Side-chain edits in a nanobody designed against a Caulobacter response regulator

The target is a two-component system response regulator from Caulobacter vibrioides: MPPAVIAVIDDDALVRAAIASLIRSYDYQTIVFASAAEFLATPPEAVSCIVSDLQMPELTGLDLARALHAADGPPLILMTAHSTPSARQDAADAGVRAVLEKPLDPEVLVAVIRDAITDRA

The starting nanobody, numbered sequentially along its chain like the target, is: QVQLQESGGGTVQPGGSLKLSCSAAPESGVIILAMGWFRQAPGQEREFVAGILLVIPASYYADSVKGRFTISRDNAMNAVYLQMNSVKAEDTAVYYCAAVVIPPGGGARYLAAYWGQGTQVTVSS

Structure prediction before any mutation:
Amino acid sequence: MPPAVIAVIDDDALVRAAIASLIRSYDYQTIVFASAAEFLATPPEAVSCIVSDLQMPELTGLDLARALHAADGPPLILMTAHSTPSARQDAADAGVRAVLEKPLDPEVLVAVIRDAITDRA
Amino acid sequence: QVQLQESGGGTVQPGGSLKLSCSAAPESGVIILAMGWFRQAPGQEREFVAGILLVIPASYYADSVKGRFTISRDNAMNAVYLQMNSVKAEDTAVYYCAAVVIPPGGGARYLAAYWGQGTQVTVSS
């Protein structure tokens, strides 16, 4: 059985690589993108879940989440260095499956990914 | 699942302006997430130019065109436009309209891309 594919979107190359490596260590496959625009330009056909940074140039992770939610697309998890009550409310309104604060707890990240994939459809 | 038709290509002088149009005809139940423009010059890989989300007002651009090109959409949601200003020789390419959609139904959600046939833009004196 092929492993689930997790898209990782973060404009910081080192953070992106670290998160992708972490996710792969739990037997997922990853496809990485430096921006939401890059993701939308070459969308993977079979993405099970998207893990995206909130703060990015041009299109934020919240912009992407809102568009995916309105279109009933794949589930999205946001990462942020700073979580506020208003940011959490905006994420909830956008259908975001979880908002995770950096630095990420690996076990929390994987649990949220697993739940997002299981509750899909 | 969506038909795309580009128009507006042609020859323009350096520093000039040109406006491209793309009309979309989605089949019933198809949700268009984003539309945008890509370009391909001879011997080059196709590259992203500009895009726009259709459910929220957000547009995004390749660095090479920021400040010179503007993407917009018709309020009726049947067309997107690329206003090309201050054009340069390196803008010479075939320009493709693209749409990213979510097809209707099923147990799996996935994204699909559809492409127009392309319109030639030539920047020459």
């Amino acid at each position: 059985m092929p492993p689930a594919v997790i898209a990782v979107i973060d404009d910081d190359a080192l953070v992106r690589a670290a998160i992708a490596s972490l996710i792969r260590s739990y037997d997922y496959q990853t496809i990485v993108f430096a921006s939401a625009a890059e993701f939308l330009a070459t969308p993977p056909e079979a993405v099970s879940c998207i893990v995206s940074d909130l703060q990015m140039p041009e299109l934020t992770g919240l912009d992407l989440a809102r568009a995916l939610h309105a279109a009933d697309g794949p589930p999205l998890i946001l990462m942020t260095a700073h979580s506020t009550p208003s940011a959490r409310q905006d994420a909830a309104d956008a259908g975001v499956r979880a908002v995770l604060e950096k630095p990420l707890d690996p076990e929390v990240l994987v649990a949220v990914i697993r739940d997002a994939i299981t509750d899909r459809a | 699942q969506v038909q795309l038709q580009e128009s507006g290509g042609g020859t323009v002088q350096p520093g000039g302006s040109l406006k491209l149009s793309c009309s979309a005809a989605p089949e019933s139940g198809v949700i268009i997430l984003a539309m945008g423009w890509f370009r391909q010059a001879p011997g080059q890989e196709r590259e992203f130019v500009a895009g726009i989300l259709l459910v929220i007002p957000a547009s995004y651009y390749a660095d090479s065109v920021k400040g010179r090109f503007t993407i917009s959409r018709d309020n009726a949601m049947n067309a997107v436009y690329l206003q090309m200003n201050s054009v340069k020789a390196e803008d010479t390419a075939v320009y493709y309209c693209a749409a990213v959609v979510i097809p209707p139904g099923g147990g799996a959600r996935y994204l699909a891309a559809y492409w127009g046939q392309g319109t030639q833009v030539t920047v020459s004196s």

All structures and binding outcomes here are computed predictions rather than measurements.

The first trial makes A58S+V100Y, which our model suggests hinders recognition of the target. In the starting design, A58 in CDR2 only grazes target L59, and V100 in CDR3 lies lightly against target L40 and P43. The variant cannot be placed reliably. Tyrosine may be too bulky here, but the added serine hydroxyl could also be responsible.

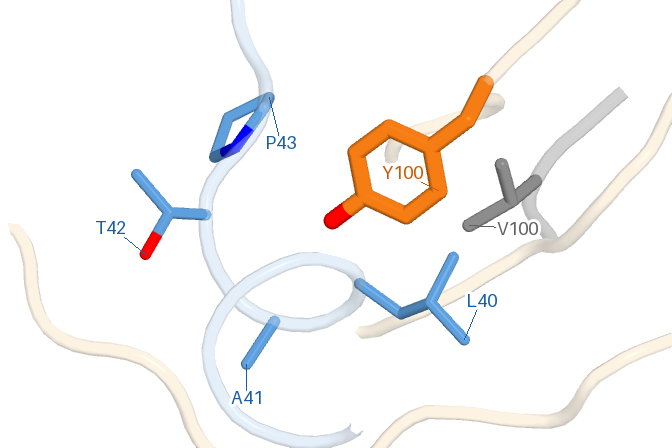
V100Y is shown near target L40, A41 and P43, with the old side chain gray, the new one orange and target residues blue. In every panel, a dashed line is a polar contact in that particular model; the text goes by what most predictions agree on, which may be fewer bonds.

With L33Y+S59K, predicted affinity falls sharply. L33 in CDR1 bridges two target helices, resting on L40, A67 and L68, while binder S59 just brushes target E58. Lysine could in principle pair with that glutamate, but no dependable complex emerges. A large, polar-tipped ring may fit poorly in the leucine's hydrophobic site.

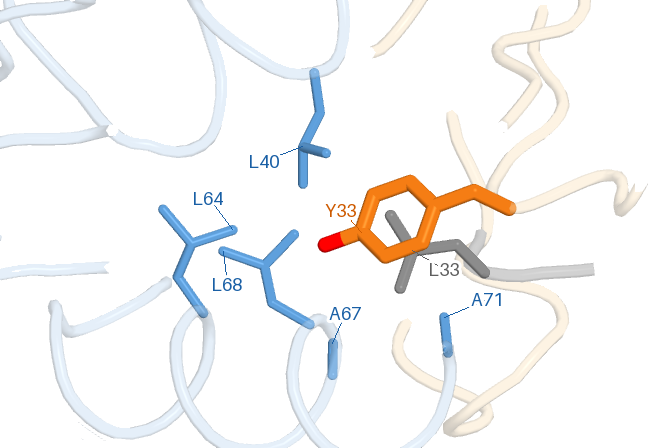
L33Y is shown with target L40, A67 and L68.

Set against the running best, still the starting design, L33I+Y60N+V100Y is predicted to be far worse. Y60 in CDR2 covers target A37, L40 and L59, a nonpolar patch that the small amide of asparagine would probably leave exposed. Binder positions 33 and 100 change shape too, and without a trustworthy structure the effects cannot be separated.

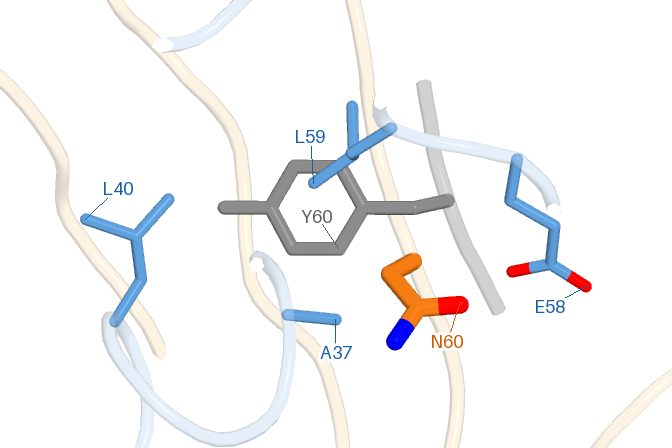
Y60N is shown with target A37, L40, E58 and L59.

Our model suggests that Y60K+L111I greatly hinders recognition. Lysine replaces the ring over target L40 with a flexible, charged chain, while isoleucine moves the branch point of CDR3 residue L111, which sits on target F39 and P43. Either could loosen the hydrophobic fit, though the new contacts are unresolved.

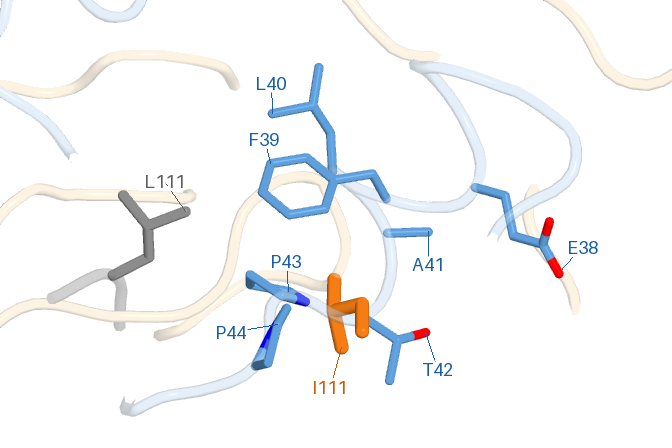
L111I is shown near target F39 and P43, with the variant overlaid on the earlier design's pose.

The binder is next modified by I31F+L111N, and its computed affinity drops steeply. I31 in CDR1 leans on target A71, where phenylalanine adds bulk. Asparagine is close to leucine in size, but offers a polar amide to the target's nonpolar F39 and P43. Both are plausible costs in a variant whose position remains uncertain.

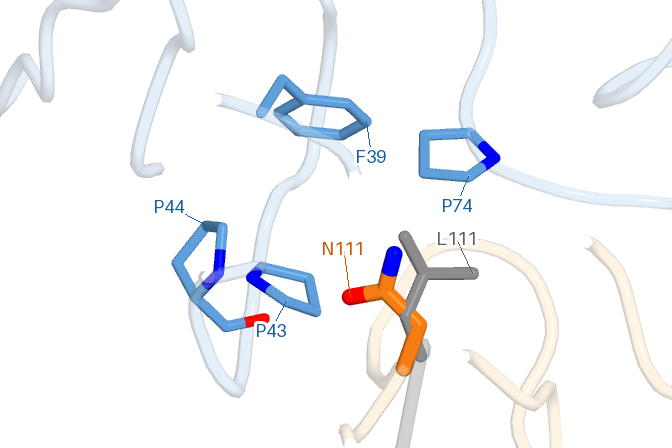
L111N is shown with target F39, P43 and P74.

Relative to the running best, Y60F+L111Y is also predicted to be far worse, and it yields no credible binding geometry. The binder keeps its ring at position 60 and loses only the hydroxyl, so crowding of target F39 and P43 by the new tyrosine is a tempting explanation. A role for the lost hydroxyl cannot be excluded.

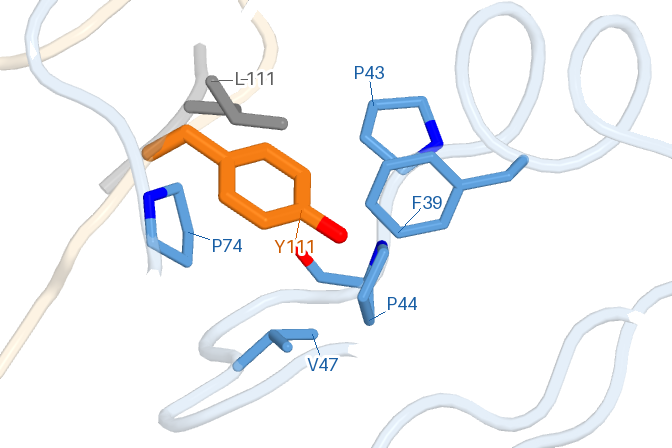
L111Y is shown with target F39, P43 and P74.

According to our model, L53I+I56F weakens recognition. In CDR2, L53 meets target L59 and A67, and I56 lies against target D63 and R66. The variant's contacts are undetermined, but both replacements remain hydrophobic, which suggests that shape matters along this helix.

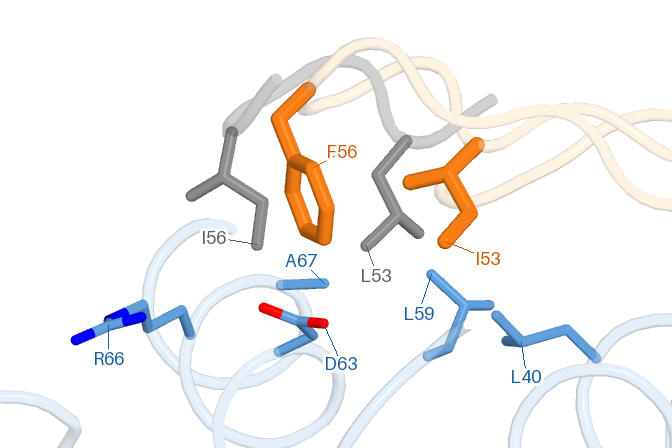
L53I and I56F are shown with target L59, D63, R66 and A67.

Through S59P+Y60G+V100F, expected affinity falls a long way. Glycine removes the side chain covering target A37, L40 and L59, the adjacent proline constrains the binder's backbone, and phenylalanine adds a ring near target P43. Any of these could explain why the model finds no convincing placement.

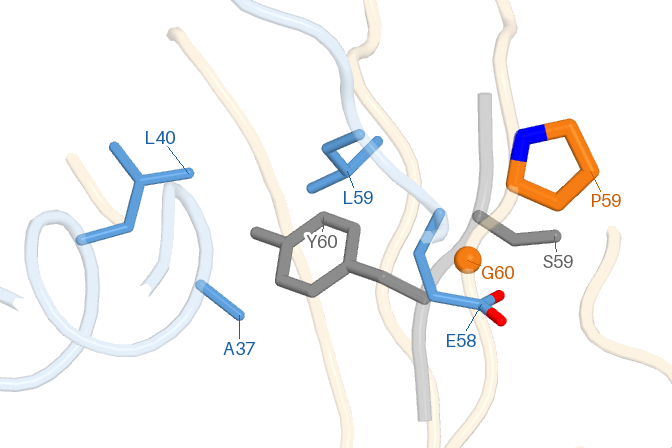
Y60G and S59P are shown with target A37, L40, E58 and L59.

Compared with the running best, L33V+L53T is predicted to be worse. Both binder leucines reach target A67, and both become shorter, β-branched residues, with threonine adding polarity. They may no longer fill the space between the target helices, although the resulting complex is too uncertain to confirm this.

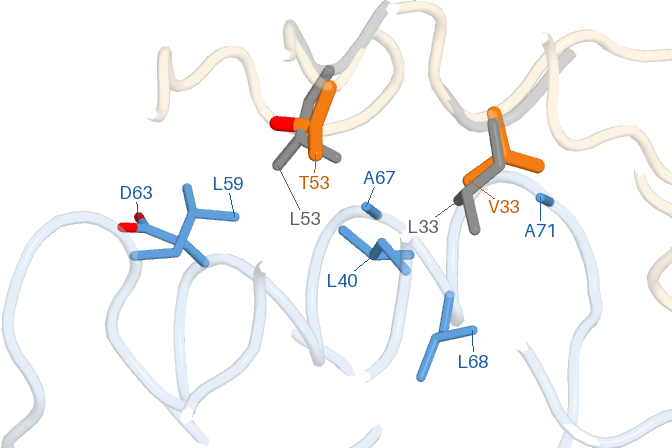
L53T and L33V are shown near target L40, A67 and L68, with the variant overlaid on the earlier design's pose.

Our model suggests that I31T+L54I+Y110D enhances recognition, and this variant becomes the running best. T31 keeps the contact with target A71, and binder position 54 has no persistent target contact before or after. In CDR3, Y110 skims target E45, whereas D110 skims both E45 and A46. The unedited binder residue A113 now settles on target P43, so the loop may be seated better, but no single edit can be credited.

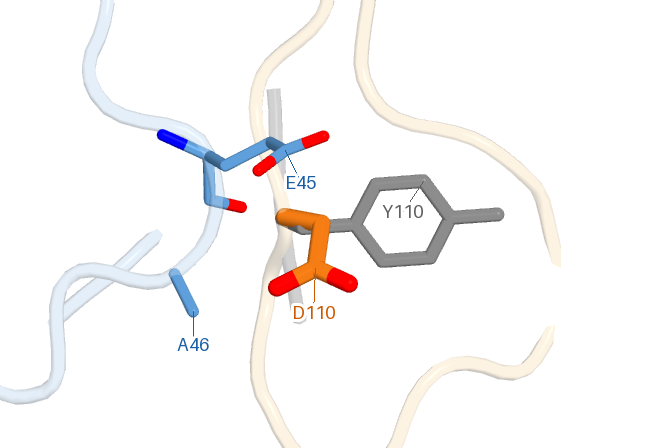
Y110D is shown with target E45 and A46.

Introducing L53T+R109Q+L111F lowers predicted affinity markedly. R109 in CDR3 forms a salt bridge with target D72 and a hydrogen bond to its backbone, and neutral glutamine cannot supply the charge pairing. The other edits alter the leucines facing target A67 and F39. With no reliable model of the complex, the loss belongs to the set as a whole.

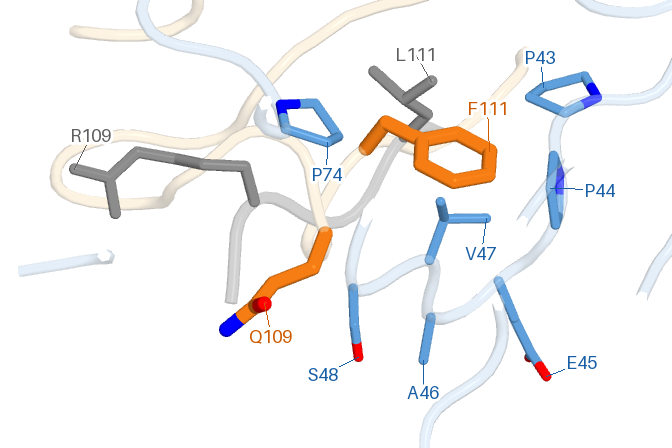
L111F and R109Q are shown near target P43, A46 and P74, with the variant overlaid on the earlier design's pose.

Against the running best, I102V+A108R is predicted to be better, and both CDR3 edits are carried forward. The smaller V102 retains the contact with target A71 and adds G73, perhaps by nestling closer to the helix end. R108 keeps the slight contact of A108 with target R120 and also brushes A46. Binder R109 now approaches the like-charged target R97, so the contacts explain the gain only in part.

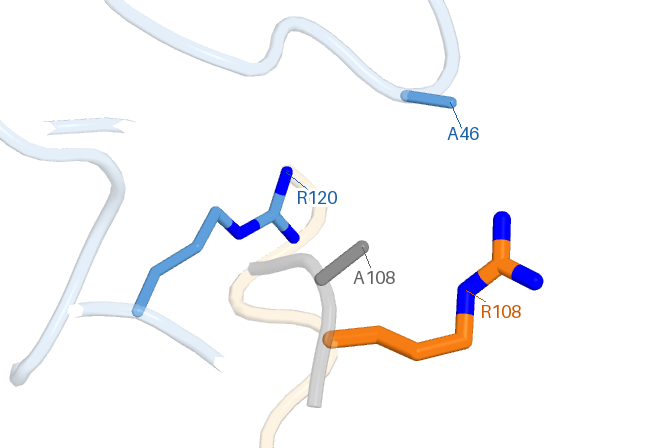
A108R is shown with target A46 and R120.

Our model suggests that D110N has little effect on recognition. The binder's aspartate only grazes target A46, while asparagine rests on it more fully. The negative charge therefore seems dispensable, or its loss is offset by the closer fit. The running best keeps D110.

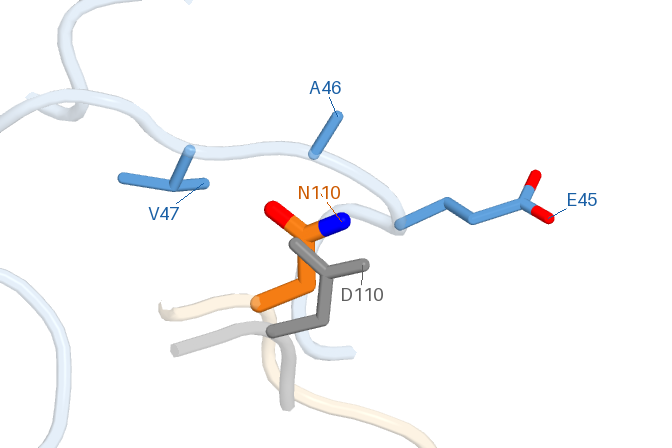
D110N is shown with target E45, A46 and V47.

With the single edit A113Q, computed affinity rises greatly, giving a new running best. Like alanine, glutamine lies against target P43, but its longer side chain also forms a hydrogen bond to the backbone of target A41. That bond, at the end of a helix where carbonyls often lack partners, probably accounts for the gain, which comes even though binder L53 loses contact with target L59.

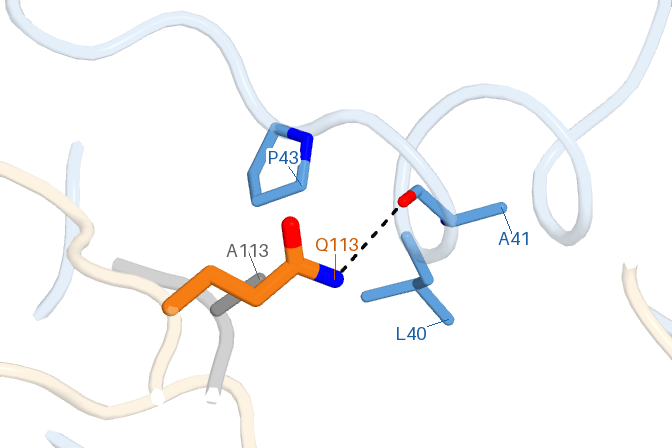
A113Q is shown with target L40, A41 and P43.

Beside this running best, A34S is predicted to be about equivalent and is not adopted. Alanine and serine at this CDR1 position both make only glancing contact with target L40, so the hydroxyl apparently neither finds a useful partner nor gets in the way.

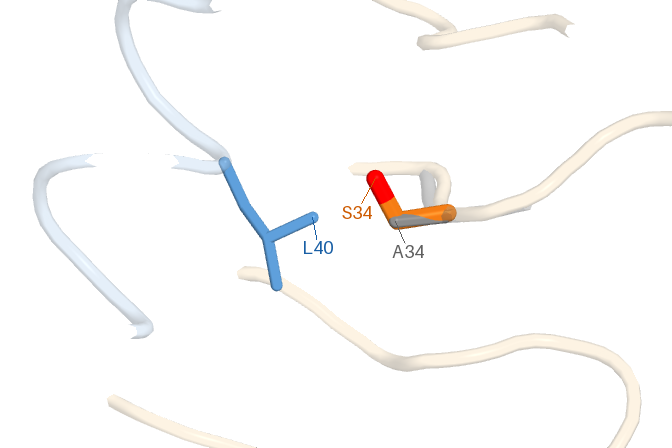
A34S is shown with target L40.

Our model suggests that Y60V+G107D severely hinders recognition. V60 retains the tyrosine's contacts with target A37, E58 and L59 but no longer reaches L40, while binder L53 regains target L59. In CDR3, D107 merely brushes target R120, as glycine does. Uncovering L40 is the likelier cause, although replacing glycine could also strain the loop.

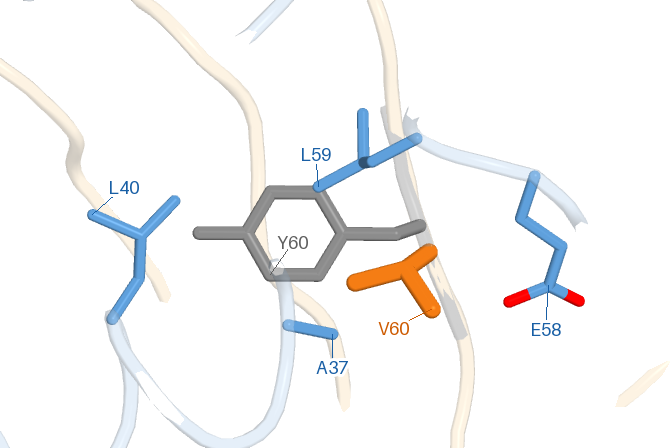
Y60V is shown with target A37, L40, E58 and L59.

The best design overall carries I31T+L54I+I102V+A108R+Y110D+A113Q and is predicted to bind far better than the start, with a confidently modelled interface: QVQLQESGGGTVQPGGSLKLSCSAAPESGVTILAMGWFRQAPGQEREFVAGILIVIPASYYADSVKGRFTISRDNAMNAVYLQMNSVKAEDTAVYYCAAVVVPPGGGRRDLAQYWGQGTQVTVSS

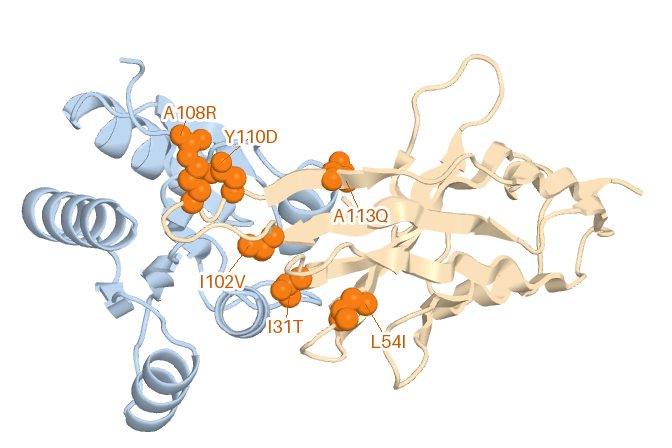
The final complex is shown with the target pale blue, the binder pale orange and side chains that differ from the start as orange spheres.

For this target, the predictions favor closely fitted hydrophobic side chains over the two helices bearing L40 and A67. In the best design, binder L33, L53 and Y60 converge on target L40, and framework residues F38 and F48 cover target A41. Binder V55 and I56 follow target R66, A67 and A70, the modestly sized T31 and V102 suit target A71, and V100 and L111 meet target P43, with L111 also reaching F39 and P74.

Polar groups are favored where they have a partner. The clearest case is binder Q113, which reaches the backbone of target A41. Binder R109 pairs with target D72, and binder K66 with target E58. Binder D110 pairs with target R120 in the final model, although asparagine does about as well when tried there, and binder position 34 accepts alanine or serine.

The predictions argue against disturbing binder L33, L53, Y60 and L111, or placing an aromatic ring at position 100. Every variant that does so fares worse, even with conservative replacements, but each carries other edits, so these cautions are inferred from combinations. The favored course is to preserve this hydrophobic core and refine its rim.